Scientist: This site mixes exposed methionine, tyrosine and leucine on a helix with charged neighbours and a polar strand. How does a nanobody cover the greasy parts while satisfying the polar ones? The target is a HicB-like antitoxin domain protein from Companilactobacillus.

Target sequence: MKLIYPIVITQTADKAVPYLVEIPDFNGKTQGTSIFNAIQMARDYINLKVTDLEDNHKPIPDSNYYLPSINKPDIATLIDVDTTKYSKFE

Starting nanobody: EVQLQESGGGLVQAGGSLRLSCAASGSISGILSMGWYRQAPGKQREVVAVITRSGNTDYVDSVKGRFTISRDNAKNTVYLQMNSLKPEDTAVYYCNVQDVRKDGEHEWGKGTLVTVSS

Backbone model:
Amino acid sequence: MKLIYPIVITQTADKAVPYLVEIPDFNGKTQGTSIFNAIQMARDYINLKVTDLEDNHKPIPDSNYYLPSINKPDIATLIDVDTTKYSKFE
Amino acid sequence: EVQLQESGGGLVQAGGSLRLSCAASGSISGILSMGWYRQAPGKQREVVAVITRSGNTDYVDSVKGRFTISRDNAKNTVYLQMNSLKPEDTAVYYCNVQDVRKDGEHEWGKGTLVTVSS
Repeated sequence: MKLIYPIVITQTADKAVPYLVEIPDFNGKTQGTSIFNAIQMARDYINLKVTDLEDNHKPIPDSNYYLPSINKPDIATLIDVDTTKYSKFE
Repeated sequence: EVQLQESGGGLVQAGGSLRLSCAASGSISGILSMGWYRQAPGKQREVVAVITRSGNTDYVDSVKGRFTISRDNAKNTVYLQMNSLKPEDTAVYYCNVQDVRKDGEHEWGKGTLVTVSS
């Protein structure tokens, strides 16, 4: 299943949590060690959540193409997710 | 709740190698990443290396080319191969997980001491 969702990445001063990631369509949060890692963590978060929803026969949030409003220097971006590729990396 | 058990720390001379291990047990199905952080005396805990559920890795610049993170999915165990060790690598090394159910909060192991003598 191919899906698109926005995320927000916020840089922090905490060296243990360099980047905080928000995933609004899932009311979810995760972290990243770099911007690249933060994007990968968001993709893994969404894949795991979607797989859990499917396994429990629950509705999956529709794709969302709209970026939320943010304050600089936060980053908002769209994340492409392909649930068929997620199972290949387990 | 995830239980983390580190091993493999110790004393080594500069230029030497160590391999750290961290086994995860308990409620492991929601783990998004496993990794290693370190804390030297008087400093903040900082990332060393992480590996995501999908296998993507990231490293702090100071260890790139010297340290390698890997994961054995069958054992739910992450490894850190540390080569060309320097006195600056001396720290307590903590295993870490991020769990989808914990809103990005870290879950920490007890730590294992790595001492690199000159």

Colleague: All structures and outcomes here come from computer prediction, with nothing measured. Numbering runs sequentially along each chain, without an antibody scheme. Mutations are always in the binder, and each mutant is built on and compared with the running best.

Scientist: Take R53Y with D58E, in CDR2. Arg53 packs on target Leu48 and Tyr86, hydrogen-bonding to the latter. Asp58 bonds to target Thr33 and Ser34 and rests on Asn37. How does the interaction change?

Colleague: It is predicted to diminish. Tyr53 trades target Tyr86 for Phe89, while the longer Glu58 keeps both bonds but leaves Asn37. Either loss could be responsible.

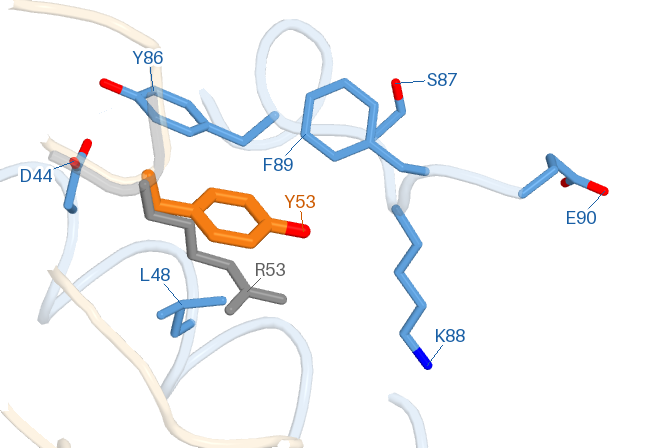
R53Y near target Leu48, Tyr86 and Phe89, with the old side chain gray, the new one orange and target residues blue. Only one of the repeated predictions is pictured each time, with dashes for its possible hydrogen bonds; a bond that most other predictions lack is treated as absent in the text.

Scientist: What is the verdict on R53L with S54V? Ser54 hydrogen-bonds to target Asp44 through both side chain and backbone.

Colleague: Detrimental, by prediction. Both new residues pack on target Tyr86, but neither side chain can hydrogen-bond. The added greasy contact probably fails to repay the lost bonds.

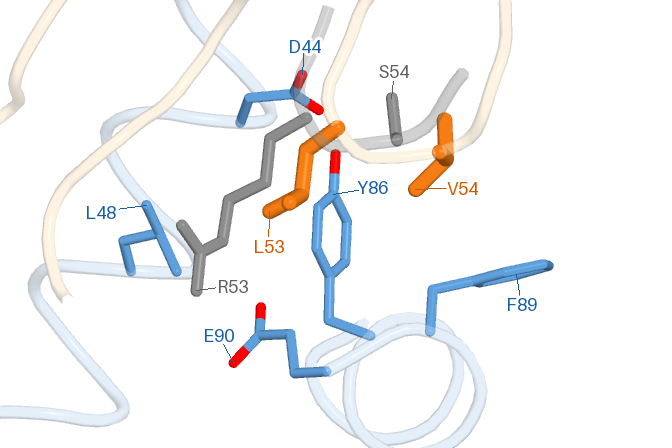
R53L and S54V near target Asp44, Leu48, Tyr86 and Phe89.

Scientist: Consider G30A with S54D. Gly30, in CDR1, only grazes target Leu48, and Ser54 has its Asp44 bonds. Is affinity gained or lost?

Colleague: A loss is expected. Ala30 adds no real contact, while Asp54 puts a negative charge beside target Asp44. Repulsion is plausible, though the mutations aren't separated.

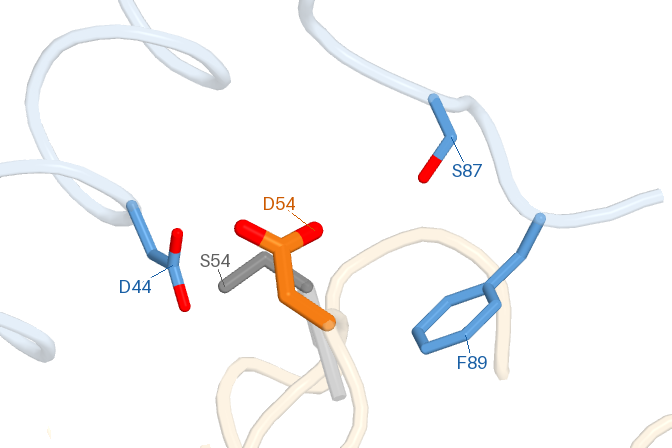
S54D near target Asp44, Ser87 and Phe89.

Scientist: In S33N with V50I, Ser33 starts against target Met41, and Val50 against target Thr33. Up, down or flat?

Colleague: Down, in the model. Both keep their partners and Ile50 also reaches Met41, but binder Leu32 loses it. The larger side chains may crowd that methionine.

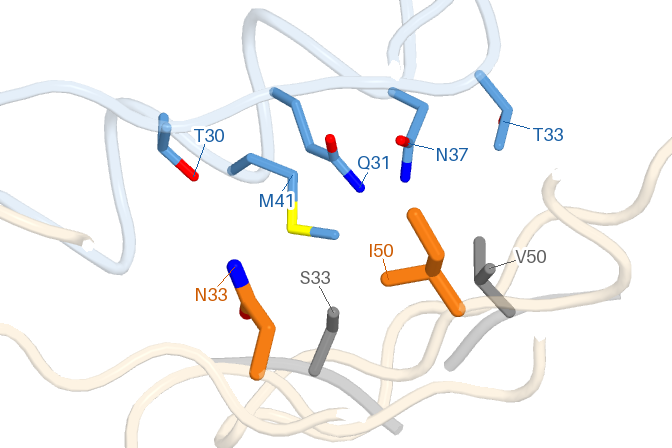
V50I and S33N near target Thr33 and Met41.

Scientist: His106, in CDR3, bonds to target Gln31 and the Ala16 backbone, and packs on Gln31. Which way does H106L move binding?

Colleague: Upward: predicted binding improves, and this becomes the running best. Leu106 keeps the packing, while binder Tyr37 now bonds to the Ala16 backbone. Packing apparently matters more here than histidine's polar groups.

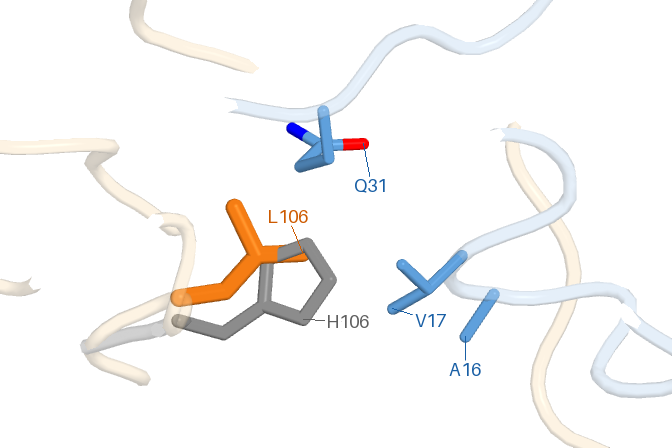
H106L near target Ala16, Val17 and Gln31.

Scientist: Gly30 hardly reaches target Leu48. How does G30R alter the interaction?

Colleague: The predicted interaction is essentially unaltered, so glycine stays. Arg30 packs on Leu48 and forms salt bridges with target Asp52 and Asp55, but binder residues 53 and 54 lose backbone bonds to Asp44. Those changes may cancel.

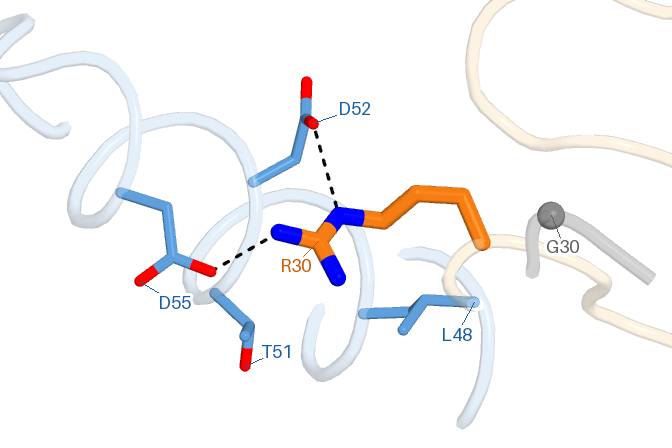
G30R near target Leu48, Asp52 and Asp55.

Scientist: Your verdict on L32K with T52Y? Leu32 lies across target Met41, Asp44, Tyr45 and Leu48, and Thr52 touches Met41.

Colleague: Severely detrimental in the prediction. No reliable binding arrangement emerges, so there are no new contacts to interpret. A buried charge or an oversized ring could be responsible.

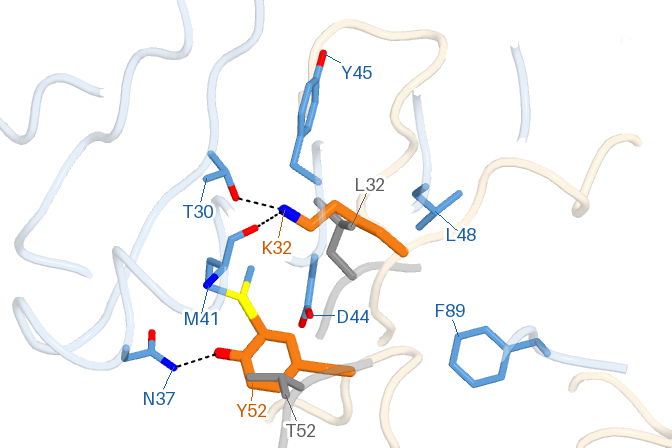
L32K and T52Y near target Met41, Asp44, Tyr45 and Leu48.

Scientist: Ser29, in CDR1, merely brushes target Leu48. Would S29W gain or lose affinity?

Colleague: It is predicted to gain, and joins H106L in the running best. Trp29 packs on target Leu48 and Asp52, probably covering surface that serine leaves open.

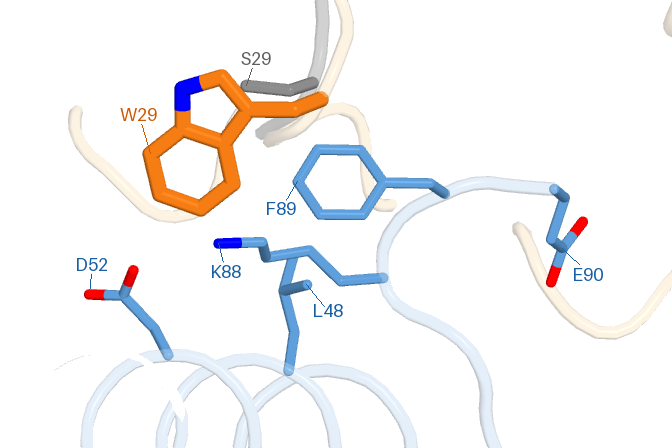
S29W near target Leu48 and Asp52.

Scientist: Now L32A with R53H. Leu32 spans target Met41, Asp44, Tyr45 and Leu48. Arg53 currently bonds to target Tyr86 and the Ser87 and Lys88 backbone. Up, down or flat?

Colleague: Up, as computed, and both are carried forward. Ala32 packs only on Tyr45, while His53 keeps arginine's partners and adds a backbone bond to Asp44. The binder shifts, and its framework Gln44 reaches target Lys15. Smaller residues may allow better seating, but neither earns the credit alone.

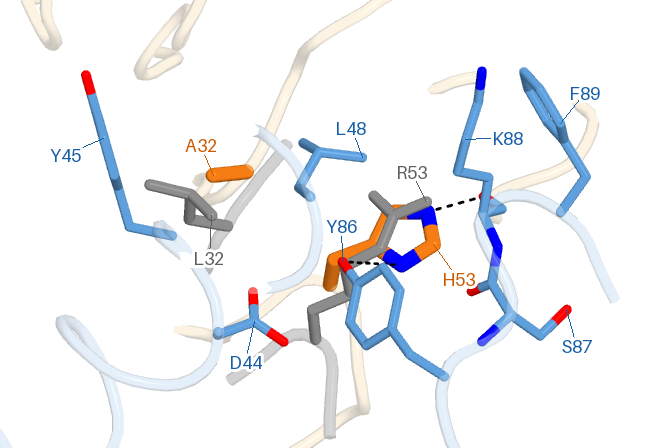
R53H and L32A near target Asp44, Tyr45, Tyr86 and Lys88.

Scientist: Q98L with D103N changes CDR3. Gln98 bonds to target Lys29, Thr30 and Gln31. Asp103 packs on target Asn27 and pairs backbones with Lys29. In which direction does binding move?

Colleague: Neither way, by prediction, so the running best stands. Asn103 preserves aspartate's contacts. Leu98 packs on target Thr30 and Tyr45, perhaps offsetting its lost bonds.

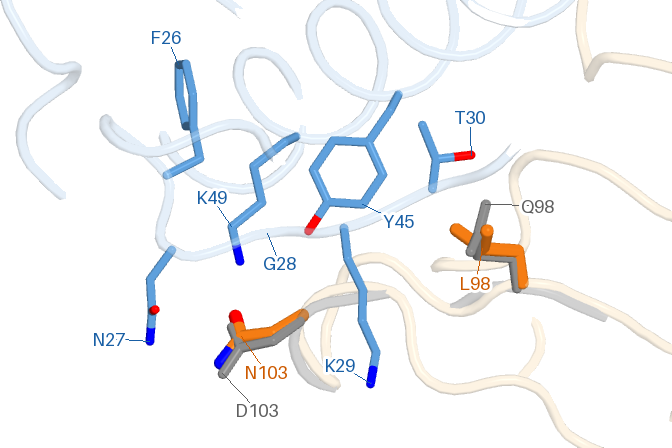
D103N and Q98L near target Asn27, Lys29, Thr30 and Tyr45.

Scientist: What does A32L with D58Y do to the interaction? Ala32 touches target Tyr45, and Asp58 bonds to target Thr33 and Ser34.

Colleague: It is sharply diminished in the model. Leu32 regains target Met41 and Asp44, but Tyr58 loses both bonds and scarcely meets Asn37. I suspect that lost anchor, although leucine may also disturb the shifted fit.

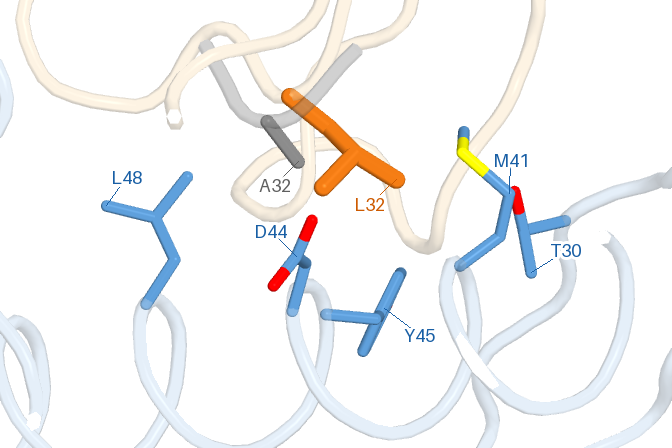
A32L near target Met41, Asp44 and Tyr45.

Scientist: And the verdict on W29S with D103N? Trp29 now rests on target Lys88 and Phe89, and Asp103 on Asn27.

Colleague: Predicted neutral, so neither is kept. Ser29 makes only glancing contact, and Asn103 again mimics aspartate. Tryptophan may matter less since the binder shifted.

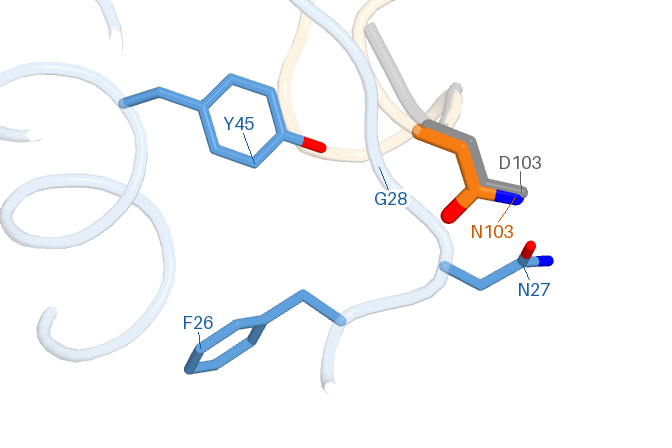
D103N near target Phe26, Asn27 and Gly28.

Scientist: Ile28, in CDR1, has no lasting target contact. Does I28T gain or lose affinity?

Colleague: Likely neither; predicted affinity holds, and isoleucine stays. Thr28 also remains clear of the target, which probably explains the tolerance.

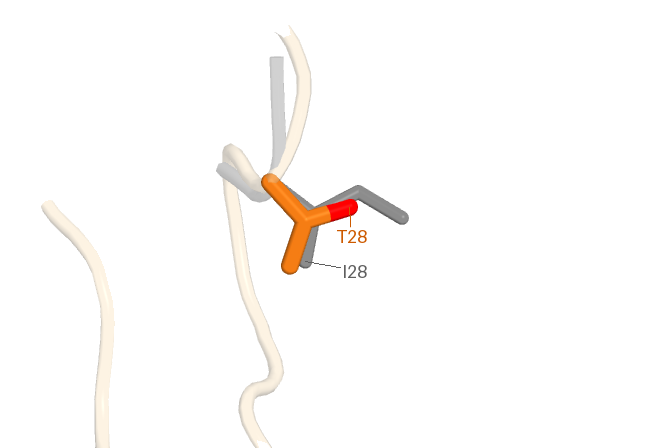
I28T, with no target residue close enough to draw.

Scientist: Try D103W alone, where aspartate meets target Asn27 and the Lys29 backbone. Up, down or flat?

Colleague: Far down, in the prediction. Trp103 packs on target Phe26, Asn27, Gly28 and Lys49, yet loses the backbone bond to Lys29. Its bulk probably pushes the loop off the strand.

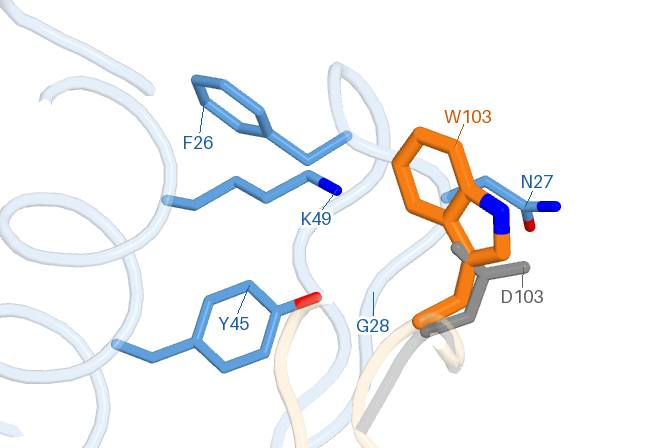
D103W near target Phe26, Asn27, Gly28 and Lys49.

Scientist: Which direction does binding take when D103S replaces that same aspartate?

Colleague: Downward: modelled binding deteriorates. Ser103 keeps the backbone bond to target Lys29 but no longer packs on Asn27. Taken with asparagine and tryptophan, this suggests size matters more than charge.

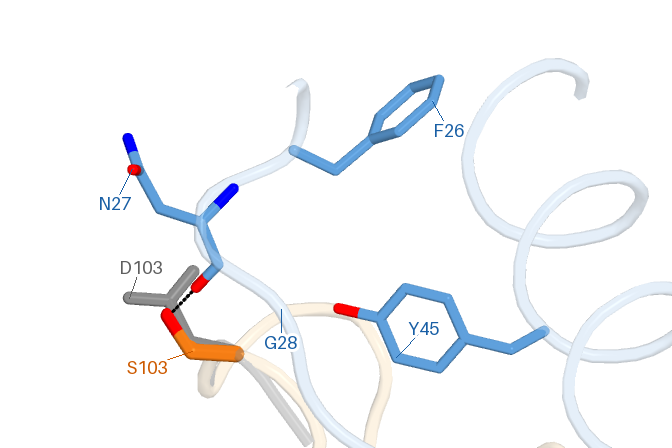
D103S near target Phe26, Asn27 and Gly28.

Scientist: How does A32M with T52R alter the interaction? Ala32 touches target Tyr45, and Thr52 packs on target Met41 and Asp44.

Colleague: It is predicted to weaken. Met32 covers more helix and Arg52 forms a salt bridge with target Asp44, but binder His53 loses its backbone bond there and Val50 leaves Met41. Crowding may outweigh the new contacts.

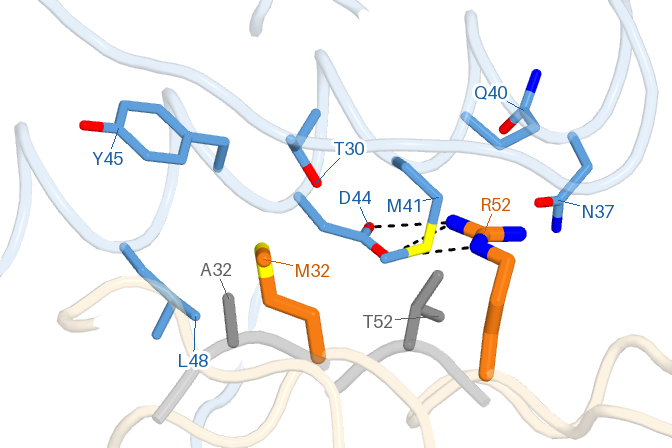
A32M and T52R near target Met41, Asp44, Tyr45 and Leu48.

Scientist: Which design comes out best overall?

Colleague: The one carrying S29W, L32A, R53H and H106L. It is predicted to be far better than the start, with a confidently modelled interface.

Final sequence: EVQLQESGGGLVQAGGSLRLSCAASGSIWGIASMGWYRQAPGKQREVVAVITHSGNTDYVDSVKGRFTISRDNAKNTVYLQMNSLKPEDTAVYYCNVQDVRKDGELEWGKGTLVTVSS

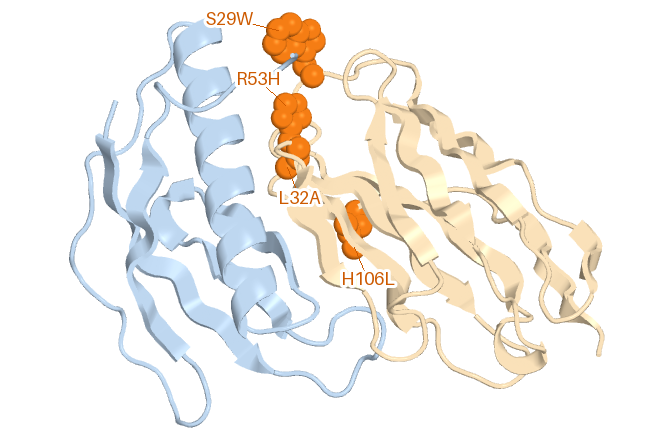
The final complex, with the target pale blue, the binder pale orange and side chains that differ from the start as orange spheres.

Scientist: So what does this target want from a binder?

Colleague: The predictions favor compact residues against its helix: binder Ala32, Ser33, Val50 and Thr52 around target Met41 and Tyr45. They favor hydrogen bonds from binder His53 to the target's Tyr86 loop, Ser54 to Asp44, and Asp58 to Thr33 and Ser34. Those preferences rest on paired mutations, so individual contributions remain uncertain.

Single mutations support leucine at binder position 106, an aspartate-sized residue at 103 beside the target strand and, before the shift, tryptophan at 29. The predictions discourage bulk at 52, 58 or 103, negative charge facing target Asp44, and adding contacts at the expense of backbone hydrogen bonds.